The target is a lipoate-protein ligase from Archaea, a member of an enzyme family that attaches the cofactor lipoic acid to proteins; the sequence here may be one domain of it. The binder is a nanobody, a single antibody domain that usually holds its target through three loops, CDR1, CDR2 and CDR3. The rest of it is called the framework.

Target sequence: MKINIPSYQQGLYKSAGGLIRVFLKEKDGKIDDILFTGDFFIFPEDSLNIMAQSLKNAALDKKIIIDTLKEVYLKENVDSPGATPEDFANAVMAATSR

Starting binder sequence: QVQLVESGGGLVQAGGSLRLSCAASRSNFDILLMGWYRQAPGKQRELVADIFSNGRAAYADSVKGRFTIARDNAKNTAYLQMNSLKPEDTAVYYCNAQDSDRGIEELWGQGTQVTVSS

Structure prediction before any mutation:
Amino acid sequence: MKINIPSYQQGLYKSAGGLIRVFLKEKDGKIDDILFTGDFFIFPEDSLNIMAQSLKNAALDKKIIIDTLKEVYLKENVDSPGATPEDFANAVMAATSR
Amino acid sequence: QVQLVESGGGLVQAGGSLRLSCAASRSNFDILLMGWYRQAPGKQRELVADIFSNGRAAYADSVKGRFTIARDNAKNTAYLQMNSLKPEDTAVYYCNAQDSDRGIEELWGQGTQVTVSS
């Protein structure tokens, strides 16, 4: 059973580094708002917020999401042992209504 | 065969407090995420609060500052302290857990009624 959290959909994906949780709000096939939480290490501290902001208005397409997150990883020197841009993208796709 | 055993619901006056408990019936699973959802009549089931095994918690905006979630990993038990209760908090509260036994599996409790009178 899938349960909607107030206007947001939830997705979960277990990476080697821990459980990734996404809250996603879709609009017209695009990401209207997104939040990353979970049980994993990530540094710098604001990386999840920057990743979420980078995905606003992005198409809900796995390749686009991966490429966007890879750019953030490069620019911000993100360190997240066992959790990759692909893993975060899998969590986003798990939250979709498809 | 893993079941969630819920307790702590009931009737309370507005402004009062209740503490919900949720324990996994068997301890041989790795519970990644535990929490509560609630459902009032005519409404969708909504997340109230949950907590990862590393202690990170999330709360619905409507309960922030009033509710506190905690967990005891050794007992696979989560606790929801509900303070400053309002009539709007009246709902059936369902414990939820995500374990990793065969990938991510979702577990639900039977639900416990919380009724807040004015």
């Amino acid at each position: 059973m899938k349960i909607n959290i107030p206007s947001y959909q939830q997705g979960l994906y277990k990476s080697a580094g821990g459980l990734i949780r996404v809250f996603l709000k879709e609009k017209d096939g695009k990401i209207d708002d997104i939040l990353f939480t979970g049980d994993f290490f990530i540094f710098p501290e604001d990386s999840l917020n920057i990743m979420a902001q980078s995905l606003k208005n992005a198409a809900l397409d796995k390749k686009i999401i991966i490429d966007t997150l890879k750019e953030v990883y490069l620019k911000e020197n993100v360190d997240s042992p066992g959790a990759t841009p692909e893993d975060f993208a899998n969590a986003v796709m798990a939250a979709t209504s498809r | 065969q893993v079941q969630l055993v819920e307790s702590g619901g009931g009737l309370v006056q507005a402004g009062g407090s209740l503490r919900l408990s949720c324990a996994a019936s068997r301890s041989n699973f790795d519970i990644l995420l535990m929490g509560w959802y609630r459902q009032a009549p005519g409404k969708q089931r909504e997340l109230v609060a949950d907590i990862f095994s590393n202690g990170r918690a999330a709360y619905a905006d409507s309960v922030k500052g009033r509710f506190t979630i905690a967990r005891d990993n050794a007992k696979n038990t989560a606790y929801l302290q509900m303070n400053s209760l309002k009539p709007e908090d009246t709902a059936v509260y369902y414990c939820n857990a995500q374990d990793s036994d065969r990938g991510i599996e979702e577990l639900w409790g039977q639900g416990t009624q919380v009724t807040v009178s004015s």

Residues are counted straight along each chain as shown, not by an antibody numbering scheme.

The target site is mostly strands, with a few loop residues at its edges. It offers greasy side chains (Ile3, Ile5, Leu12, Leu19, Phe23), positive charges (Lys14, Arg21), and a loop carrying a negative one, Asp39, next to Gly38. Met1 sits at the chain's start.

Structures and outcomes alike come from computation here; nothing has been measured at the bench. The model cannot place the starting binder reliably on the target, so its contacts are unknown. It is the first incumbent, the design each mutant must beat.

## Mutant 1: Asp50 to Thr

Asp50 is in the binder's CDR2. With no dependable pose, we cannot say what it touches. The mutation swaps a negative charge for a small, neutral, polar side chain. Would the Asp50 to Thr variant be a stronger or a weaker candidate for binding the target?

Prediction: Weaker, it seems. The mutant has no dependable pose either, so no contact explains the result. Losing a negative charge near a target site with positive residues is one possible reason. The incumbent stays.

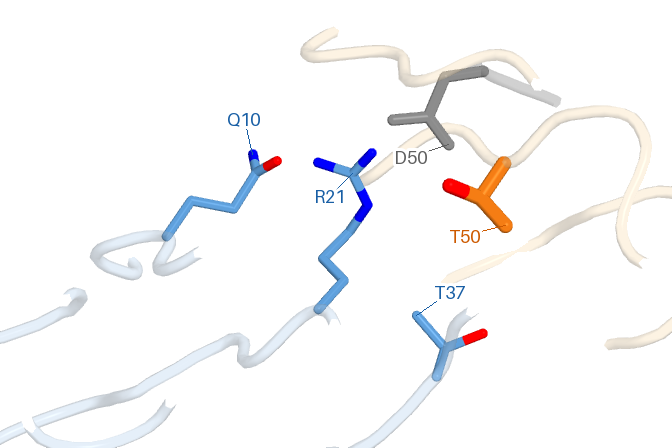
Close-up of Asp50 to Thr, with the old side chain in gray, the new one in orange and the target's Gln10, Arg21 and Thr37 in blue. These views use one predicted model apiece and draw its polar contacts as dashes; the text follows the consensus of the predictions, so the two can differ.

## Mutant 2: Arg56 to Phe, Ala58 to Tyr, Glu106 to Asn

Two mutations put aromatic rings into CDR2, and the third removes a negative charge from CDR3. The old residues' contacts are again unknown. If you tried all three in the binder, what outcome for binding would you anticipate?

Prediction: A decline. The model still cannot settle on a pose, and with three mutations made together, none can be singled out. The starting design remains the incumbent.

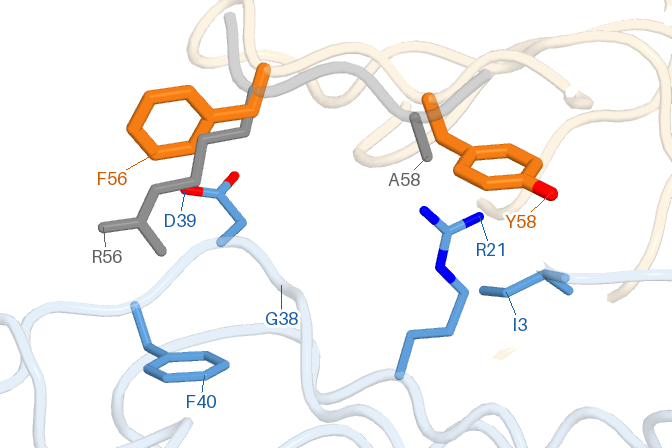
Close-up of Ala58 to Tyr and Arg56 to Phe, with the target's Ile3, Arg21, Gly38, Asp39 and Phe40.

## Mutant 3: Arg56 to Tyr

Now CDR2 position 56 changes alone, from a long positive side chain to an aromatic one with a hydroxyl. What Arg56 touches is still unresolved. Does Arg56 to Tyr strengthen how the binder holds onto the target?

Prediction: No, binding gets weaker. Here the loss belongs to this one mutation. A bulky ring may simply suit the position poorly, but without a reliable pose that is only a guess. The incumbent is unchanged.

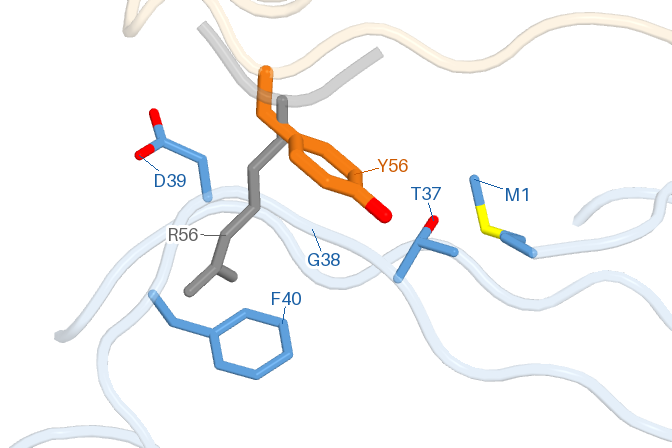
Close-up of Arg56 to Tyr, with the target's Met1, Thr37, Gly38, Asp39 and Phe40.

## Mutant 4: Leu32 to Gly, Phe52 to Tyr, Arg56 to Lys

Leu32 in CDR1 loses its whole side chain, Phe52 in CDR2 gains a hydroxyl, and Arg56 keeps its positive charge in a different shape. None of the three has a known contact. Does this combination hurt the binder's binding?

Prediction: Yes, it hurts binding. The mutant's pose is as uncertain as the incumbent's, so the structure offers no explanation, and the three effects cannot be separated. The starting design stays in place.

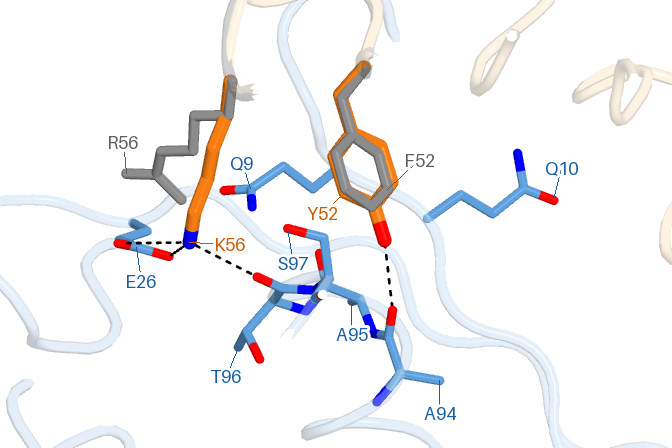
Close-up of Phe52 to Tyr and Arg56 to Lys, the old binder laid onto the new pose, with the target's Gln9, Gln10, Glu26, Ala94, Ala95, Thr96 and Ser97.

## Mutant 5: Leu32 to Trp, Ser53 to Asn, Gln98 to Ile

This set enlarges Leu32 in CDR1, lengthens a polar side chain in CDR2, and makes position 98 in CDR3 greasy. The old contacts remain undefined. Predict the direction in which the set shifts affinity for the target.

Prediction: Neither direction; affinity is likely unchanged. No trustworthy pose emerges, so we cannot tell whether the mutations do little or cancel one another. A tie does not replace the incumbent.

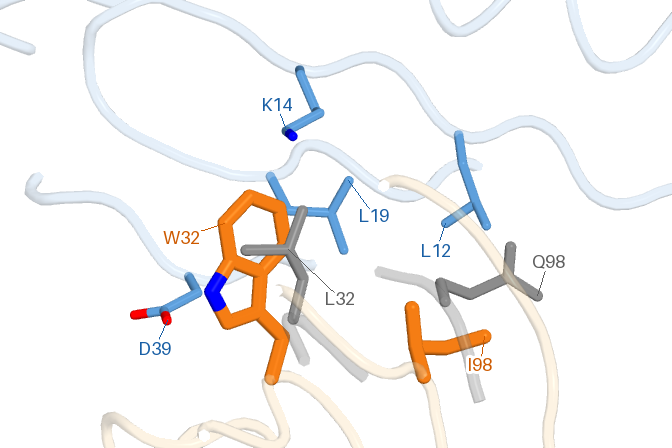
Close-up of Leu32 to Trp and Gln98 to Ile, with the target's Leu12, Lys14, Leu19 and Asp39.

## Mutant 6: Leu33 to Met

Leu33 is in CDR1, its contacts still unknown. Methionine is also greasy, but longer and more flexible. What happens to binding if we go with Leu33 to Met?

Prediction: Binding gets weaker. This is a single mutation, so the loss is its own, yet no dependable contact shows why. Even a conservative swap can cost something. The incumbent holds.

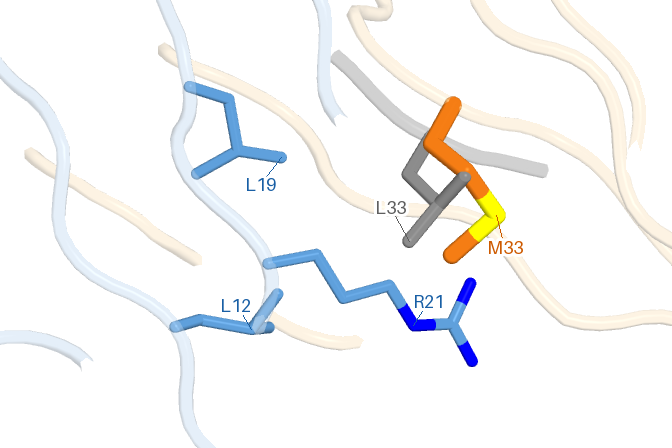
Close-up of Leu33 to Met, with the target's Leu12, Leu19 and Arg21.

## Mutant 7: Phe52 to Ala, Asn54 to Asp, Ile104 to Leu

Phe52 in CDR2 loses its ring, Asn54 nearby becomes negatively charged, and Ile104 in CDR3 changes only its greasy shape. The model gives no firm contacts for any of them. Would this variant be a stronger or a weaker candidate for binding the target?

Prediction: Weaker, it seems. The pose stays unresolved. Removing a large aromatic side chain may take away greasy surface, but the other two mutations could share the blame. Nothing is carried forward.

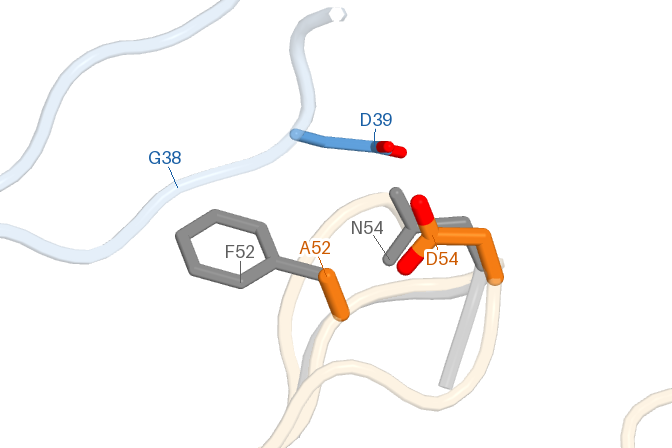
Close-up of Phe52 to Ala and Asn54 to Asp, the old binder laid onto the new pose, with the target's Gly38 and Asp39.

## Mutant 8: Leu32 to Phe, Ser53 to Gly, Ile104 to Lys

CDR1 gains a ring at position 32, CDR2 loses a small polar side chain at 53, and CDR3 trades a greasy residue for a positive charge at 104. Their earlier contacts are unknown. If you tried this set in the binder, what outcome for binding would you anticipate?

Prediction: A decline. There is still no pose to lean on. A positive lysine may be unwelcome at a site with its own lysine and arginine, though the set does not isolate it. The starting design is still the incumbent.

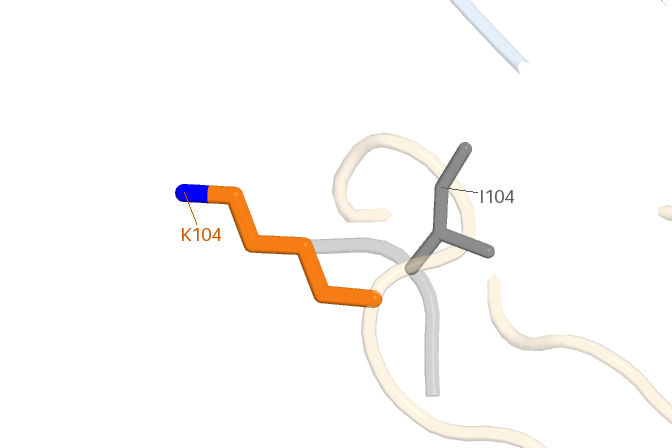
Close-up of Ile104 to Lys, the old binder laid onto the new pose, with no target residue close enough to be drawn.

## Mutant 9: Arg56 to Asn

Position 56 in CDR2 changes alone again, this time to a short, neutral, polar side chain. Arg56 itself has no dependable contact. Does Arg56 to Asn strengthen how the binder holds onto the target?

Prediction: Yes, it strengthens binding. The model now finds a pose it can support, in which the Asn56 side chain hydrogen-bonds to the backbone of the target's Gly38. A compact polar group probably suits this spot better than a long charged one. The mutant becomes the incumbent, and Asn56 is carried forward.

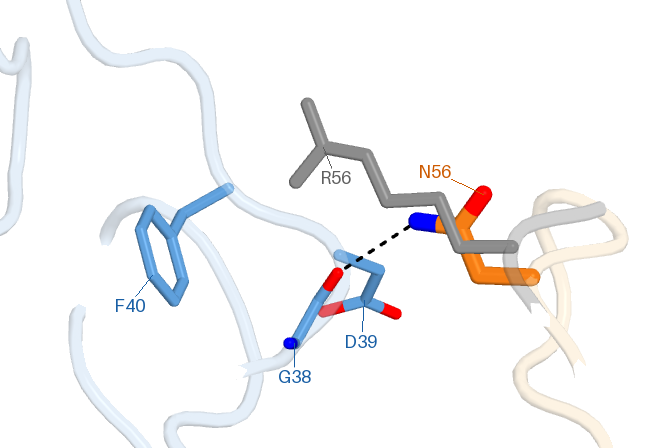
Close-up of Arg56 to Asn, with the target's Gly38, Asp39 and Phe40.

## Mutant 10: Asp50 to Gly, Phe52 to Met, Asn54 to Arg, Ser100 to Thr

The incumbent's contacts can now be read. In CDR2, Asp50 forms a salt bridge with the target's Arg21, Phe52 rests against Leu19, Arg21, Gly38 and Asp39, and Asn54 lies against Asp39. In CDR3, Ser100 sits against Lys14. Does changing all four hurt the binder's binding?

Prediction: Yes, it hurts binding, and by a large margin. The reliable pose disappears. Glycine has no charge to pair with Arg21, which is a likely contributor, but four mutations came together. The incumbent with Asn56 stays.

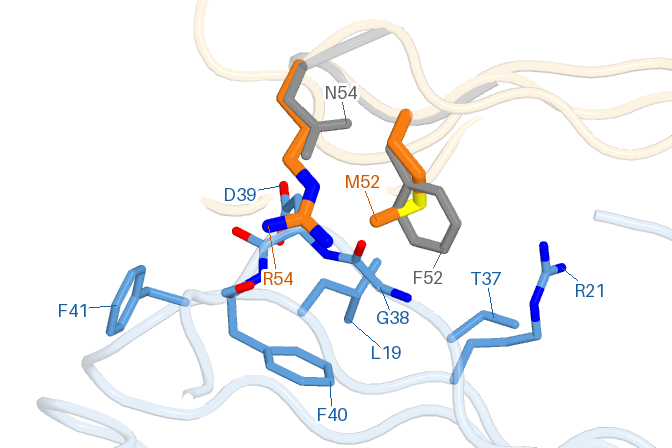
Close-up of Phe52 to Met and Asn54 to Arg, the variant laid onto the earlier design's pose, with the target's Leu19, Arg21, Thr37, Gly38, Asp39, Phe40 and Phe41.

## Mutant 11: Ala58 to Asp, Ser100 to Glu, Ile104 to Phe

In the incumbent, Ala58 of CDR2 makes only light contact with the target's Met1 and Arg21. In CDR3, Ser100 sits against Lys14, and Ile104 nestles among Leu12, Tyr13, Lys14 and Leu19. Predict the direction in which this set shifts affinity for the target.

Prediction: Downward; affinity likely drops, and steeply. The model loses its grip on the pose. The old contacts do not explain why, since negative charges near Arg21 and Lys14 look reasonable on paper. The incumbent is kept.

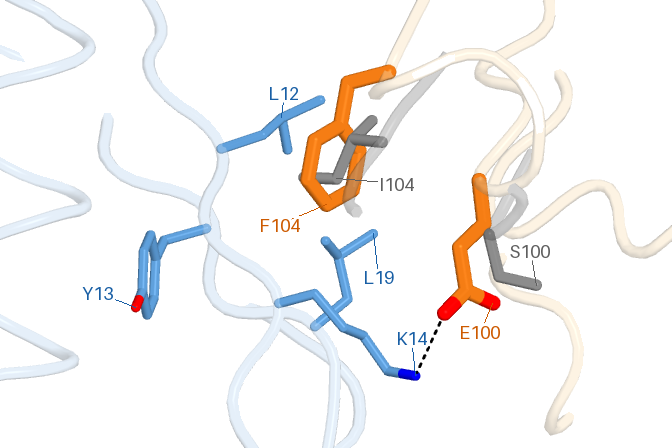
Close-up of Ile104 to Phe and Ser100 to Glu, with the target's Leu12, Tyr13, Lys14 and Leu19.

## Mutant 12: Leu32 to Gly, Asn54 to Gly, Gln98 to Phe, Ser100 to Asp

In the incumbent, Leu32 of CDR1 lies on the target's Lys14 and Leu19, and Asn54 of CDR2 on Asp39. In CDR3, Gln98 lies on Leu12 and Ser100 on Lys14. What happens to binding if we go with all four?

Prediction: It improves. Phe98 now covers Gln10 as well as Leu12, Asp100 adds a salt bridge with Lys14, and Gly54 hydrogen-bonds to Asp39 through its own backbone. Gly32 keeps only a light touch on Leu19, and Ile104 loses its contact there. The added aromatic surface and charge pairing probably outweigh those losses, though no single mutation can claim the gain. All four join Asn56 in the new incumbent.

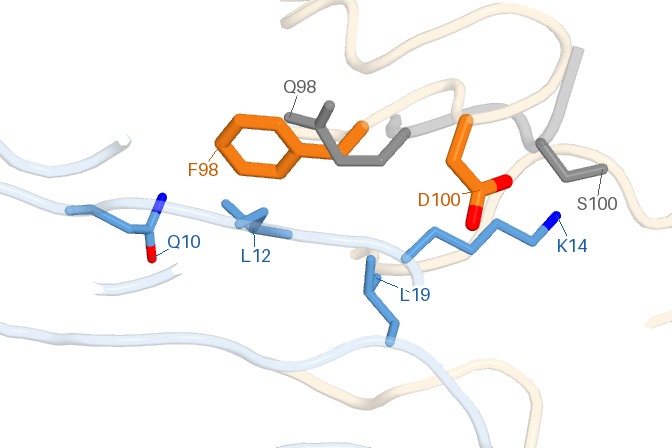
Close-up of Gln98 to Phe and Ser100 to Asp, with the target's Gln10, Leu12, Lys14 and Leu19.

## Mutant 13: Asn28 to Asp, Leu33 to Pro, Gly54 to Asn, Ala58 to Ile

Asn28 in CDR1 has no steady contact with the target, while Leu33 lightly meets Leu12, Leu19 and Arg21. In CDR2, Gly54 makes its backbone hydrogen bond to Asp39, and Ala58 brushes Met1, Ile3 and Arg21. Position 54 thus returns to its original residue. Would this variant be a stronger or a weaker candidate for binding the target?

Prediction: Weaker, it seems, and far weaker. No dependable pose survives. Proline stiffens the backbone and may disturb CDR1, but the set does not isolate it. The incumbent stands.

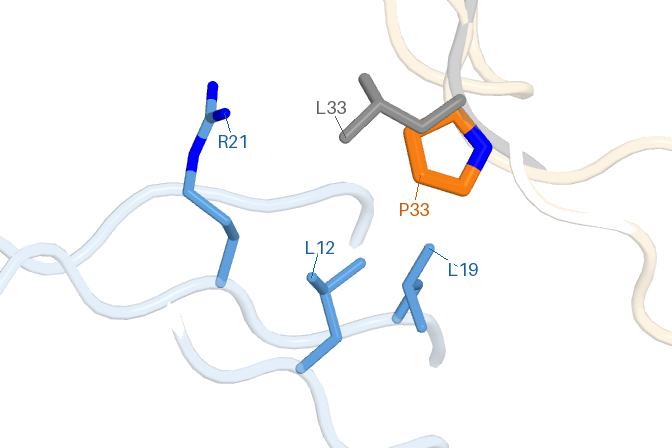
Close-up of Leu33 to Pro, the variant laid onto the earlier design's pose, with the target's Leu12, Leu19 and Arg21.

## Mutant 14: Phe52 to Met, Tyr59 to Leu, Phe98 to Tyr

Phe52 covers the target's Leu19, Arg21, Gly38 and Asp39. Tyr59, also in CDR2, lightly touches Met1, and Phe98 in CDR3 covers Gln10 and Leu12. If you tried this set in the binder, what outcome for binding would you anticipate?

Prediction: A decline, and a large one. The pose is no longer reliable. Methionine lacks the broad ring of Phe52, which may matter, but the other mutations are confounded with it. The incumbent is retained.

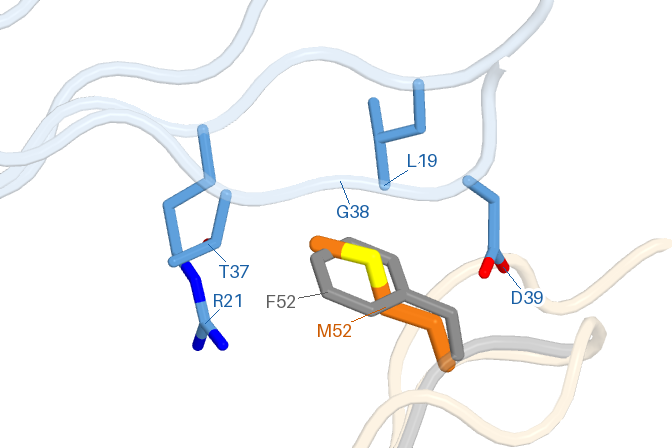
Close-up of Phe52 to Met, with the target's Leu19, Arg21, Thr37, Gly38 and Asp39.

## Mutant 15: Leu33 to Tyr, Asp50 to Gln, Phe52 to Met

Leu33 has its light contacts with the target's Leu12, Leu19 and Arg21. Asp50 is salt-bridged to Arg21, and Phe52 spans Leu19, Arg21, Gly38 and Asp39. Does this set strengthen how the binder holds onto the target?

Prediction: No, binding gets much weaker. Again the model has no pose to trust. Glutamine is polar but uncharged, so it cannot replace the salt bridge to Arg21; that is a plausible part of the loss, not a proven one. The incumbent remains.

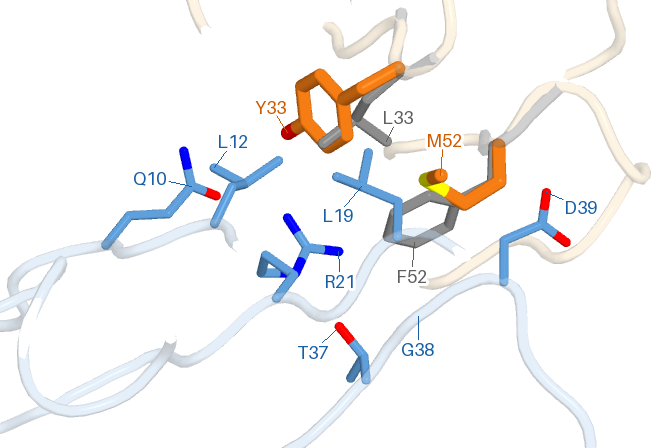
Close-up of Phe52 to Met and Leu33 to Tyr, the variant laid onto the earlier design's pose, with the target's Gln10, Leu12, Leu19, Arg21, Thr37, Gly38 and Asp39.

## Mutant 16: Leu33 to Ile, Gly54 to Arg, Tyr59 to Asp

Leu33 meets the target's Leu12, Leu19 and Arg21 lightly, Gly54 holds Asp39 through its backbone, and Tyr59 grazes Met1. Does this set hurt the binder's binding?

Prediction: Yes, it hurts binding, though the pose survives. Ile33 settles on Leu12 and Leu19 but no longer meets Arg21. Arg54 keeps the backbone hydrogen bond to Asp39, lies against that residue, and reaches the backbone of Gly17 with its side chain. Asp59 lightly touches Met1 and Ile3. On contacts alone this looks like a gain, so they do not explain the decline. The incumbent is unchanged.

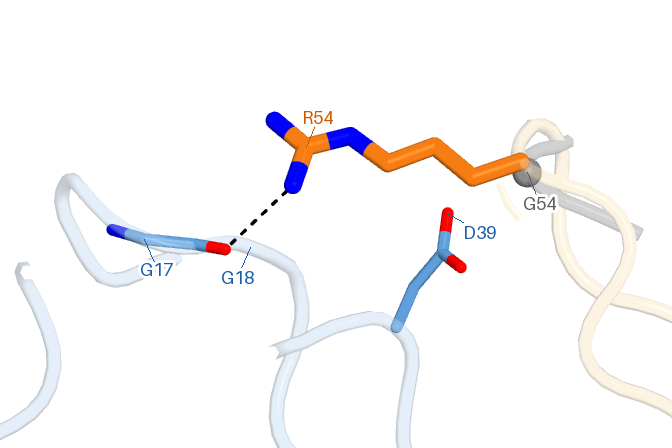
Close-up of Gly54 to Arg, with the target's Gly17, Gly18 and Asp39.

## Mutant 17: Ala57 to Thr, Ala58 to Asp, Ile104 to Phe

Ala57 in CDR2 has no steady contact, Ala58 lightly touches the target's Met1, Ile3 and Arg21, and Ile104 in CDR3 rests on Leu12. Two of these mutations also appear in Mutant 11, but on a different incumbent and beside a different partner. Predict the direction in which this set shifts affinity for the target.

Prediction: Upward; affinity likely rises, and by a large margin. Asp58 forms a salt bridge with Arg21 and lies against Met1 and Thr37, while Phe104 covers Leu12 and Leu19. Thr57 still touches nothing steadily. Elsewhere, Leu33 settles on Arg21, Tyr37 hydrogen-bonds to Gln10 and Gln44 meets Asn4, while Asp100 loses its contact with Lys14. The new charge pair and larger greasy surface likely help, though their shares are unknown. All three mutations are carried forward.

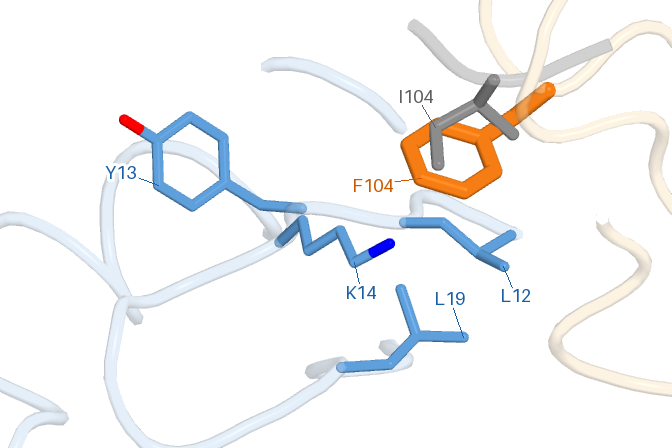
Close-up of Ile104 to Phe, with the target's Leu12, Tyr13, Lys14 and Leu19.

## The best design

Mutant 17 is the overall best, predicted to be far better than the starting binder, and its modelled interface is confident.

Final binder sequence: QVQLVESGGGLVQAGGSLRLSCAASRSNFDIGLMGWYRQAPGKQRELVADIFSGGNTDYADSVKGRFTIARDNAKNTAYLQMNSLKPEDTAVYYCNAFDDDRGFEELWGQGTQVTVSS

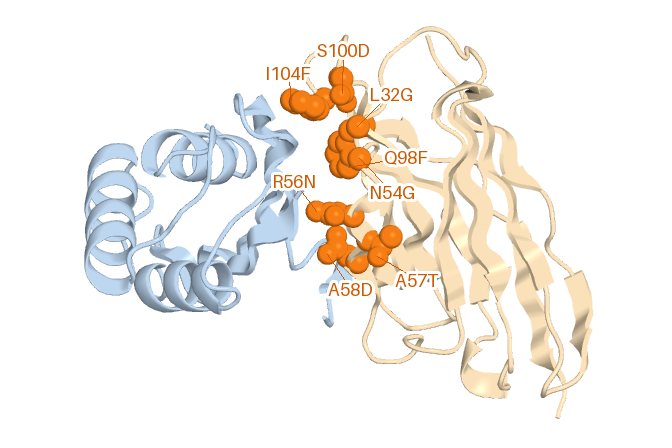
The whole final complex, with the target in pale blue, the binder in pale orange, and the side chains that differ from the start as orange spheres.

## What this target wants from a binder

The predictions favor negative charge facing the target's Arg21. Asp50 and Asp58 both pair with it in the final model. Every replacement tried at Asp50 does worse, including threonine on its own. Asp58 is less clear-cut: it appears in one losing set and one winning set, so its value may depend on its surroundings.

They also favor aromatic, greasy side chains over the strands. Phe52 spans Leu19, Arg21, Thr37, Gly38 and Asp39, and every set that replaces it loses. Phe98 covers Gln10 and Leu12, and Phe104 covers Leu12 and Leu19; both arrive in winning groups, though Phe104 also appears in a losing one. Leu33 is best left alone: methionine by itself does worse, and the sets with proline, tyrosine or isoleucine lose too.

Beside Gly38 and Asp39, small residues look best. Asn56 is the clearest lesson, since it wins alone, while tyrosine alone loses and sets with phenylalanine or lysine do too. Gly54 uses only its backbone to reach Asp39, and sets that replace it lose.

The framework matters as well. Arg45 and Leu47 pair backbone to backbone with Ile5 and Ile3, Tyr59 of CDR2 and Asp61 do the same with Met1, and Trp108 rests on Ile5. Asp100 is a weaker lesson, because its contact with Lys14 is absent from the final model.

What to avoid, then, is neutralizing Asp50, shrinking or replacing Phe52, and putting bulk at position 56. A caution goes with all of this: added contacts do not guarantee a better prediction, as Arg54 shows, and most mutations here were tried in groups.